# Nanobody variants against a Micromonospora haikouensis tetratricopeptide repeat-containing protein

Target sequence: MYLNRTLRLVPTTKVRDRATYVIRRASAQAQLGEADHAASLLAEAIPLIREAPSERNLRRVVRARQRLPFTKIDPRARALDAQLATLGA

Starting nanobody binder (numbered sequentially, without an antibody scheme): EVQLVESGGGLVQPGGSLRLSCAASGGTSDTSNVGWFRQAPGKEREFVAAILWELQATAYADSVKGRFTISADNSKNTAYLQMNSLKPEDTAVYYCAKRRLFRPADWGQGTLVTVSS

Predicted structure:
Amino acid sequence: MYLNRTLRLVPTTKVRDRATYVIRRASAQAQLGEADHAASLLAEAIPLIREAPSERNLRRVVRARQRLPFTKIDPRARALDAQLATLGA
Amino acid sequence: EVQLVESGGGLVQPGGSLRLSCAASGGTSDTSNVGWFRQAPGKEREFVAAILWELQATAYADSVKGRFTISADNSKNTAYLQMNSLKPEDTAVYYCAKRRLFRPADWGQGTLVTVSS
């Protein structure tokens, strides 16, 4: 498999598109029952959303988070949710 | 256009409690992404607490963790800030806002909280 051809130096519009891609991957992993992998991908998306803010990506990350089967007290959910609350404020 | 009205401020002794309300009206009545901010005289407005309703997710400034609780009642289009164990340094005008990722969209008029002996 070829290495990713996307350069590491990425303009703001590319950061926003990468956030979209990572969130969509997280949603797909959640639907496959791969909850830990999905949570990891959502954690990766949060700094990208901070760097290139987008209301559409905020809505996407919230929807993807809602698909995770974690209880409210799960440490993985609590960590993600605290970060997500600051994105919406 | 959404209008936000803060209420519940007042004078309280150190250690006391107050409950602030942020009522939304007009436009689309939506409290799901509400933040509380405060501004003391001569200081910059600072973040206090936020709630993202869809997840029931909350975040707090370190200075208020454990003392303040943000909540929302969707049936009343109202968000609340319960402030316990108040300290003189909590004295400020408190504002609620619906904050967009790019810029603040709307601010209320503020409600004054004074914590003094």
């Amino acid at each position: 498999m070829y290495l990713n051809r996307t350069l590491r130096l990425v303009p703001t519009t590319k950061v926003r598109d990468r956030a979209t891609y990572v969130i969509r991957r997280a949603s797909a992993q959640a639907q496959l029952g791969e909850a830990d992998h999905a949570a990891s991908l959502l954690a990766e998306a949060i700094p990208l959303i901070r760097e290139a803010p987008s209301e559409r990506n905020l809505r996407r990350v919230v929807r993807a988070r809602q698909r995770l089967p974690f209880t409210k007290i799960d440490p993985r959910a609590r960590a993600l949710d605290a970060q997500l609350a600051t994105l919406g404020a | 256009e959404v209008q936000l009205v803060e209420s519940g401020g007042g004078l309280v002794q150190p250690g006391g409690s107050l409950r602030l309300s942020c009522a939304a009206s007009g436009g689309t009545s939506d409290t799901s992404n509400v933040g509380w901010f405060r501004q003391a005289p001569g200081k910059e407005r600072e973040f206090v607490a936020a709630i993202l309703w869809e997840l029931q997710a909350t975040a707090y400034a370190d200075s208020v963790k454990g003392r303040f609780t943000i909540s929302a009642d969707n049936s009343k289009n109202t968000a609340y800030l319960q402030m316990n164990s108040l300290k003189p340094e909590d004295t400020a005008v408190y504002y609620c806002a619906k904050r967009r990722l790019f810029r603040p969209a709307d601010w209320g008029q503020g409600t004054l909280v004074t914590v003094s002996s």

All structures and outcomes below are predictions from modelling, and none has been tested by experiment.

## CDR2 and the neighboring loops

If A50Y and E54P were made together, binding would probably be compromised. In the binder's CDR2, A50 only grazes target A85 and A89, while E54 rests against target V62 and forms a backbone hydrogen bond with target Q66. The variant cannot be placed reliably on the target. Tyrosine may crowd the interface, or proline may distort the loop. The starting design remains the incumbent, the best design so far.

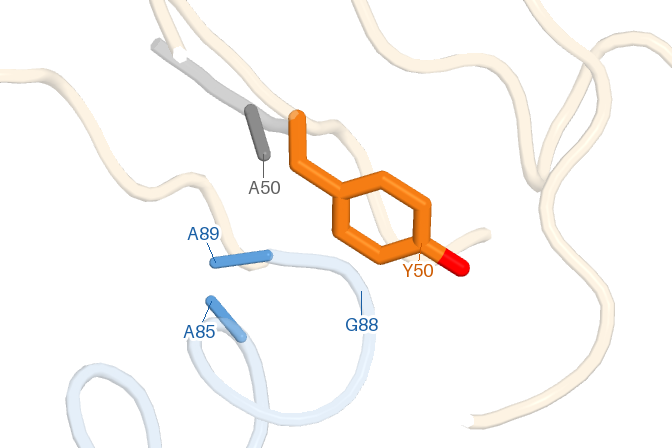
A50Y near target A85, G88 and A89, with the old side chain gray, the new one orange and target residues blue. The close-ups each come from a single predicted structure, whose polar contacts are dashed; the description keeps to bonds found in a majority of the models.

T31I is predicted to have essentially no effect on binding. Neither threonine nor isoleucine at this CDR1 position makes lasting contact with the target, so the added hydrophobic surface appears to go unused. The mutation is not kept.

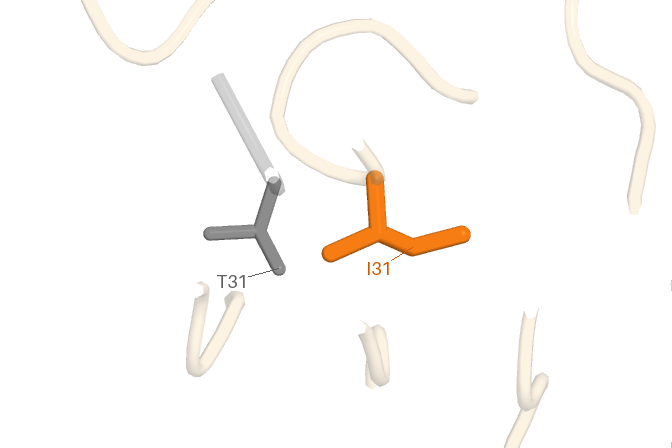
T31I, with no target residue close enough to be drawn.

Predicted affinity for the A57R/F102P variant falls sharply. In the incumbent, A57 of CDR2 sits against target D81, and F102 of CDR3 lies on target P53 and S54. Arginine could in principle pair with the aspartate, but no dependable binding mode emerges. Its bulk, the loss of the aromatic ring or the rigidity of proline could each be responsible, and both mutations are dropped.

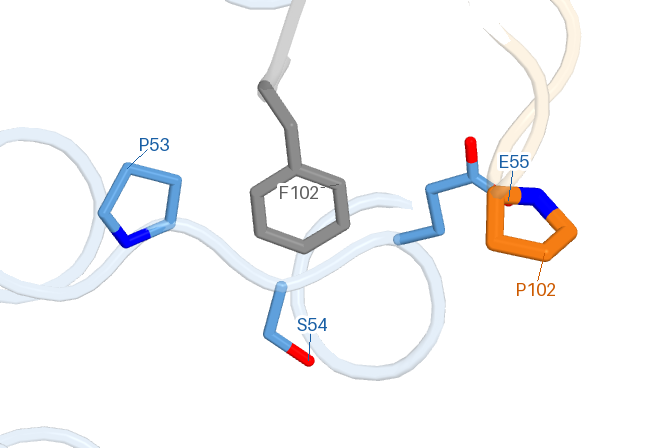
F102P near target P53, S54 and E55, with the variant laid onto the earlier design's pose.

If L52I and A59R were introduced in CDR2, binding would probably be severely impaired. Binder L52 packs against target L84 and A85, and binder A59 lies at the edge of contact with target A82, A85 and T86. The variant's position on the target is uncertain. This helical face may suit neither a side chain branched near the backbone nor a long, charged one. The incumbent stands.

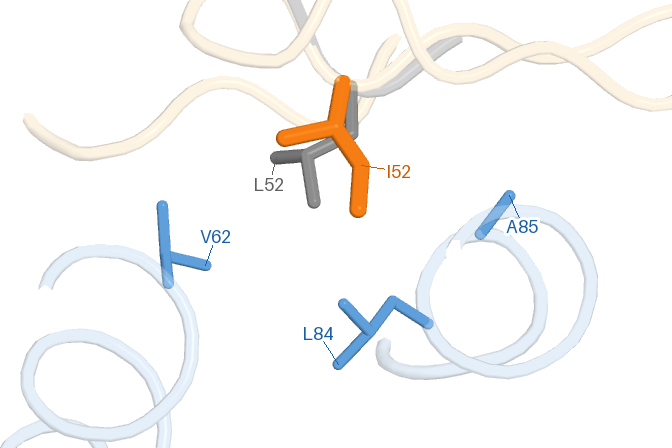
L52I near target V62, L84 and A85.

L52W alone is modelled as unfavorable for binding and is discarded. Leucine's contacts with target L84 and A85 give way to an arrangement too uncertain to interpret. Tryptophan is also hydrophobic, so the result suggests that size and shape matter at this position.

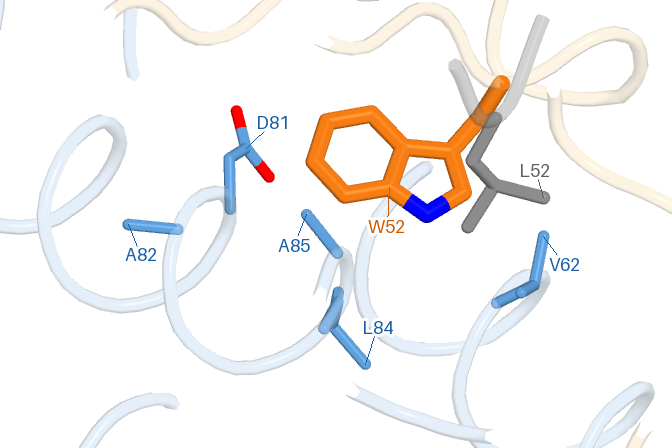
L52W near target V62, D81, A82, L84 and A85.

Predicted affinity for the E54N/Q56W variant goes down. Binder E54 touches target V62 and bonds to target Q66, whereas its CDR2 neighbor Q56 has no stable partner. The variant adopts no well-defined pose, so the contacts cannot show whether the shorter amide or the large ring is at fault. Neither is retained.

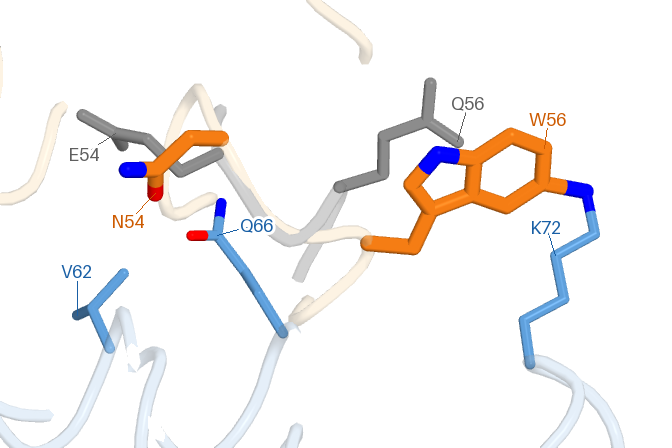
E54N and Q56W near target V62, Q66 and K72.

## The target's C-terminal end and the flanking contacts

If N33T and A105F were made together, binding would probably be improved. In CDR1, N33 scarcely reaches target G88, but threonine packs against it. In CDR3, A105 has no steady contact, but phenylalanine reaches target A89. These small terminal residues plausibly leave room for close packing, although the two contributions cannot be separated.

Elsewhere, binder R99 gains a hydrogen bond to the backbone of target G88, binder A59 meets target A85, and binder R100 meets target E55. Binder L55 loses target V62 and Q66, and binder L101 loses target P53. This variant becomes the incumbent.

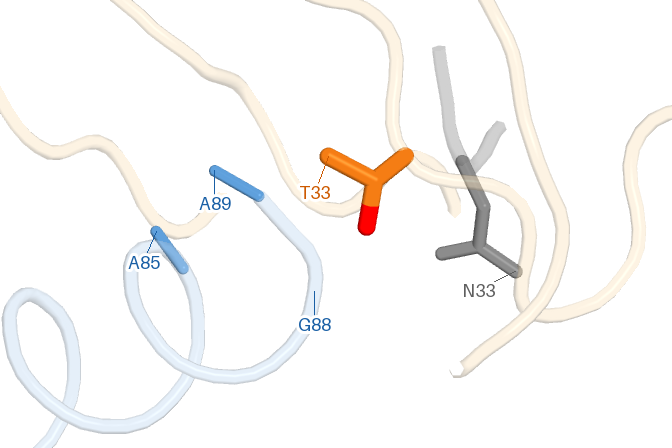
N33T near target A85, G88 and A89.

E54S with L101K is computed to be unfavorable for binding. Position 54 of the binder touches the target only lightly with either side chain. In CDR3, L101 packs against target L58 and L87, whereas lysine contacts target E55 instead, without a salt bridge. Binder R99 also loses its hydrogen bond to the backbone of target A89. Giving up nonpolar packing without gaining a charge pair may contribute, and the variant is set aside.

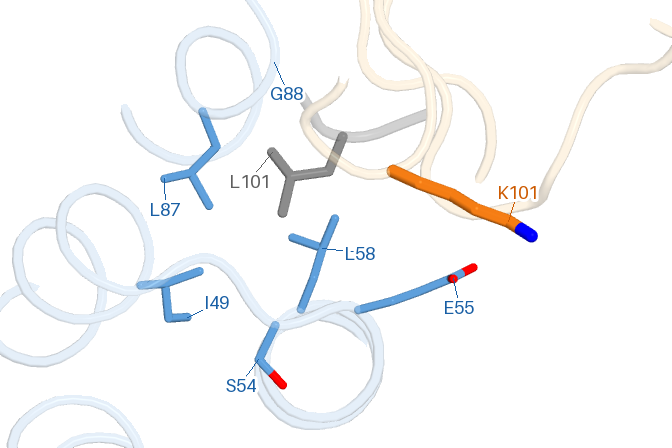
L101K near target E55, L58 and L87.

Predicted affinity for the E54D/A59L variant drops steeply. Binder E54 only brushes target Q66, while binder A59 lies directly against target A85. No reliable complex is obtained for the variant. As with arginine earlier, a larger residue at binder position 59 may not fit against the helix, although both were tested alongside another mutation. The incumbent is unchanged.

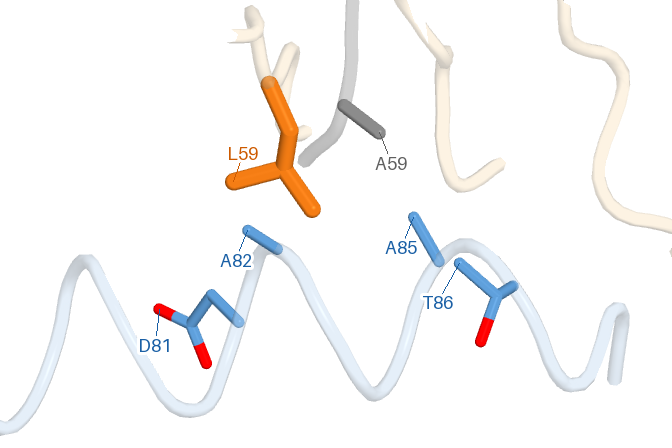
A59L near target D81, A82, A85 and T86.

## The target helix from E55 to Q66

If T31I were made in the incumbent carrying N33T and A105F, binding would probably be greatly improved. Binder T31 now touches target R59, and isoleucine extends this contact to target L58 and V62, a largely nonpolar surface suited to its hydrocarbon side chain. Binder L52 and L55 gain contact with target V62, and L55 also regains target Q66. These gains appear to outweigh the loss of contacts between binder R100 and target E55, including a salt bridge, and between binder L101 and target L87.

The same mutation was neutral in the starting design, probably because position 31 did not yet engage the helix. This variant becomes the incumbent.

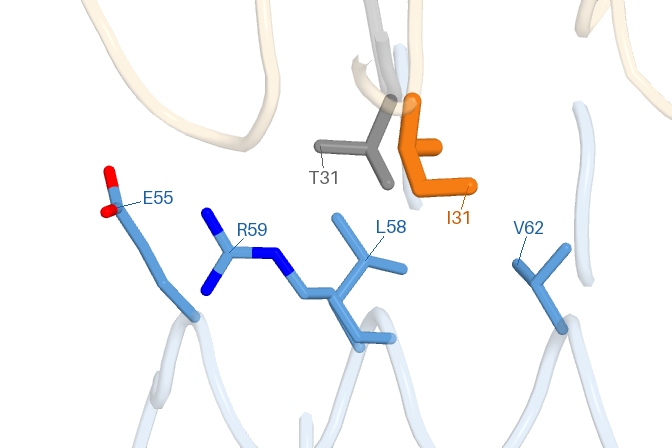
T31I near target E55, L58, R59 and V62.

The combination D30E/V34T/E54G is predicted to be unfavorable for binding. In CDR1, E30 preserves the salt bridge that D30 makes with target R59, and position 34 stays out of contact. G54 replaces light contacts with a backbone hydrogen bond to target Q66. However, binder I31 loses target L58 and binder L52 loses target V62. The reduced packing may explain the decline, but it cannot be traced to one mutation. The set is not adopted.

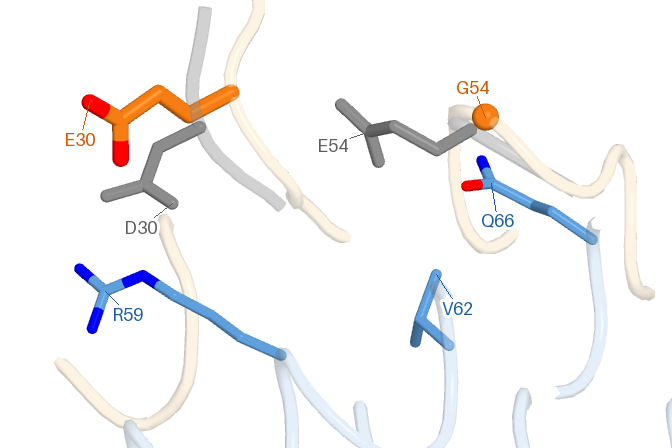
D30E and E54G near target R59, V62 and Q66.

Predicted affinity for the T33D/L101I variant goes down substantially. Binder T33 packs against target G88 and hydrogen-bonds to its backbone, while aspartate keeps neither interaction, perhaps because a negative charge is poorly suited to nearby carbonyl oxygens. Binder L101 spans target E55, L58 and R59, but isoleucine retains only E55.

The binder shifts, bringing its framework residues F37 and F47 against target A89 and T86, respectively. Binder D30 loses its salt bridge, and binder I31 separates from target L58 and R59. The incumbent is retained.

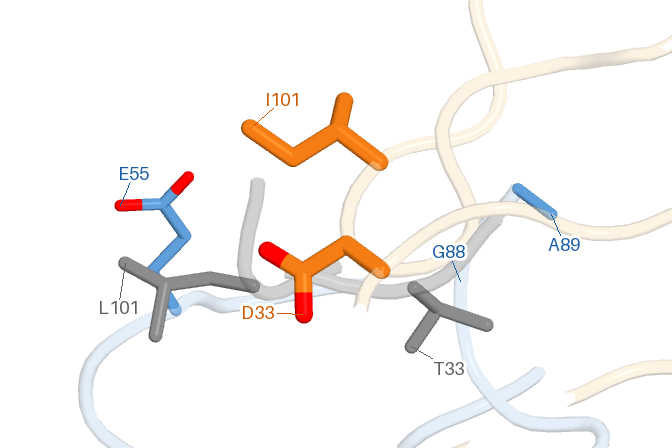
L101I and T33D near target E55, G88 and A89, with the old binder laid onto the new pose.

If T28I, E54G and L101A were combined, binding would probably be improved. Position 28 in CDR1 makes no steady contact before or after, and G54 again forms the backbone hydrogen bond to target Q66. Binder A101 keeps only target E55 among the leucine's partners, but that glutamate gains a salt bridge with binder R100 and a contact with binder I31. Binder R99 also packs against target G88.

Binder D30 loses its salt bridge, and binder I31 and L52 lose target V62. The smaller residue at 101 may let its neighbors settle around the glutamate, but no mutation is isolated, and E54G also appeared in an unfavorable set. All three pass into the new incumbent.

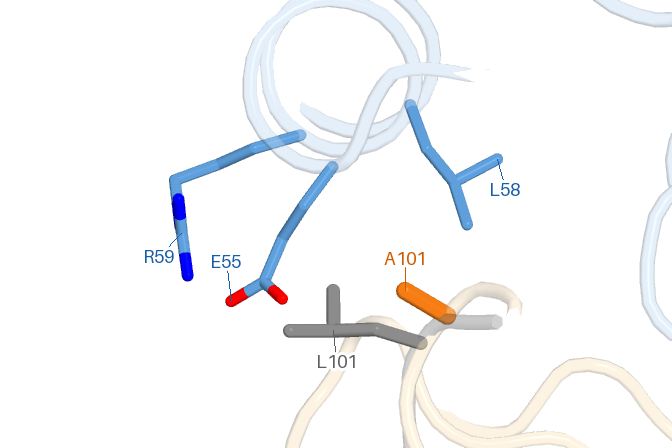
L101A near target E55, L58 and R59.

## CDR3 and the surrounding hydrophobic contacts

A101R is modelled as strongly unfavorable for binding. Alanine sits against target E55, which might seem a natural partner for arginine, yet the variant has no trustworthy pose. Binder R100 and R103 already pair with that glutamate, so another long cation may add crowding and repulsion. This would be consistent with the earlier lysine variant. A101 stays.

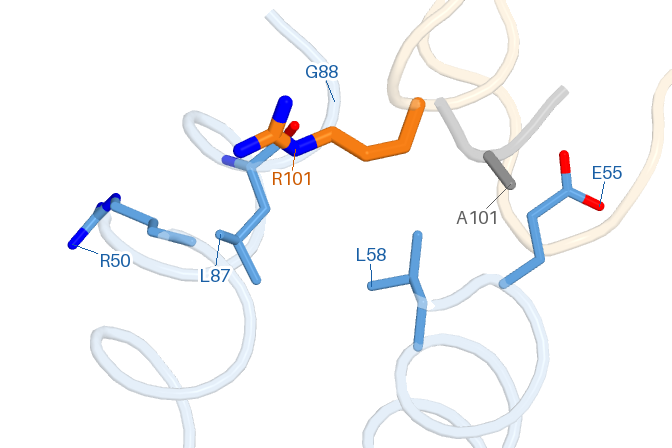
A101R near target R50, E55, L58 and L87.

Predicted affinity for the R100S/A101L/R103S variant falls markedly. Both serines are out of contact, eliminating the arginines' salt bridges to target E55. The restored leucine packs against target P53, S54 and L58, while binder F102 trades target I49 and S54 for target R50. Leucine served at 101 in earlier incumbents, so the lost charge pairs are a plausible cause, even though binder R100 also sat near the like charge of target R59. The mutations are rejected.

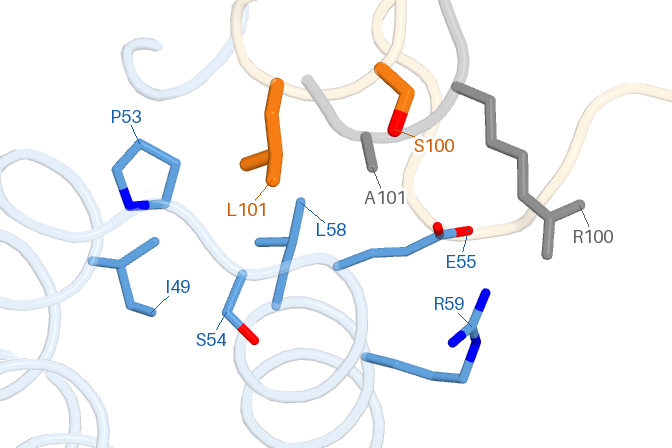
A101L and R100S near target P53, S54, E55, L58 and R59.

If I31V were made, binding would probably be little changed. Valine packs against target E55, L58 and R59 just as isoleucine does, suggesting that either branched hydrophobic side chain covers this patch adequately. The incumbent keeps I31.

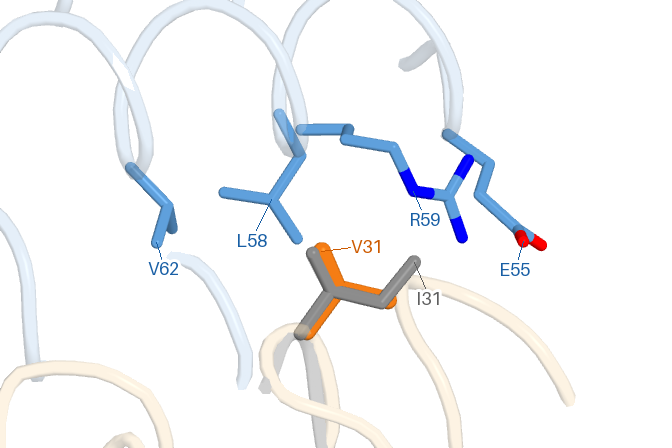
I31V near target E55, L58, R59 and V62.

L52I with F102Y is predicted to be highly unfavorable for binding. Binder residue 52 moves from target L84 to A85. Tyrosine at 102 keeps the phenylalanine's contacts with target P53, S54 and L58, loses target I49, and hydrogen-bonds to the backbone of target L87. Binder F105 also loses target A89, and binder R99 exchanges packing on target G88 for a backbone hydrogen bond to A89. Both variants containing L52I fare poorly, which casts suspicion on it without isolating it. Neither mutation is kept.

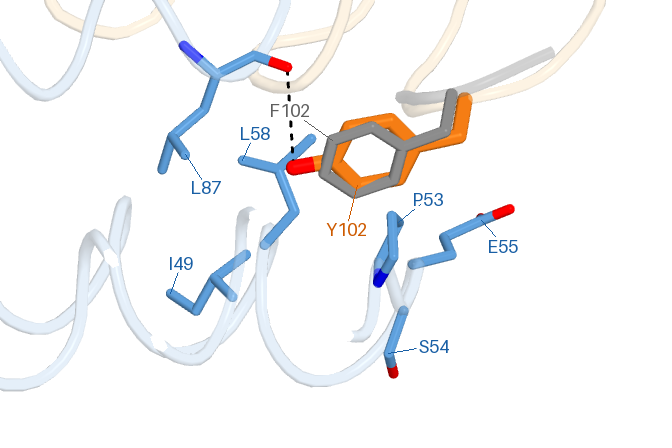
F102Y near target I49, P53, S54, L58 and L87.

Predicted affinity for the D30T/L55I/F102Y variant stays about the same. Binder position 30 is marginal with either residue. Binder I55 retains target R65, Q66 and L84 but loses target V62, which binder L52 picks up. Binder Y102 again gives up target I49, this time packing against target L87. Tyrosine thus appears tolerable here, which points further toward L52I in the preceding variant, although compensation is possible. The incumbent remains.

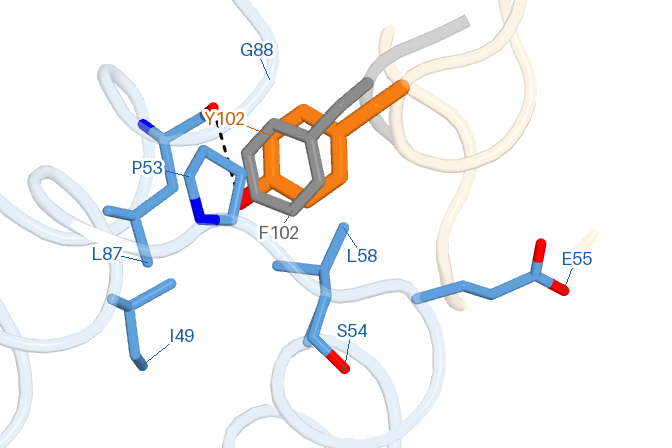
F102Y near target I49, P53, S54, L58 and L87.

## The interface as a whole

The best design carries T28I, T31I, N33T, E54G, L101A and A105F. It has a confidently modelled interface and is predicted to bind far better than the starting nanobody.

Final sequence: EVQLVESGGGLVQPGGSLRLSCAASGGISDISTVGWFRQAPGKEREFVAAILWGLQATAYADSVKGRFTISADNSKNTAYLQMNSLKPEDTAVYYCAKRRAFRPFDWGQGTLVTVSS

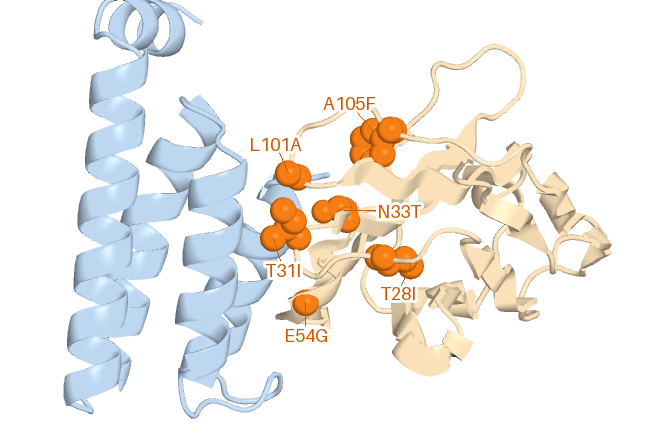
The final complex, with the target pale blue, the binder pale orange and side chains that differ from the start shown as orange spheres.

The predictions favor hydrophobic packing along the target's helices. Binder position 31 suits isoleucine or valine against target E55, L58 and R59, provided the loop reaches them. Leucine is preferred at binder position 52 against target L84, while leucine or isoleucine at 55 covers target R65, Q66 and L84. An aromatic ring at binder position 102 covers target P53, S54 and L58.

Polar contacts complete the modelled interface. Binder R100 and R103 pair with target E55 on either side of a small A101, and binder G54 forms a backbone hydrogen bond with target Q66. Binder T33 and R99 engage target G88, while binder F47 and F105 pack against target A89. Alanines at binder positions 57 and 59 lie against target D81 and A85.

The clearest changes to avoid, each tested alone, are tryptophan at binder position 52 and arginine at 101. On evidence from combined mutations, the predictions also disfavor isoleucine at 52, bulk at 50, 57 or 59, aspartate at 33, proline at 54 or 102, and removal of the arginines that pair with target E55.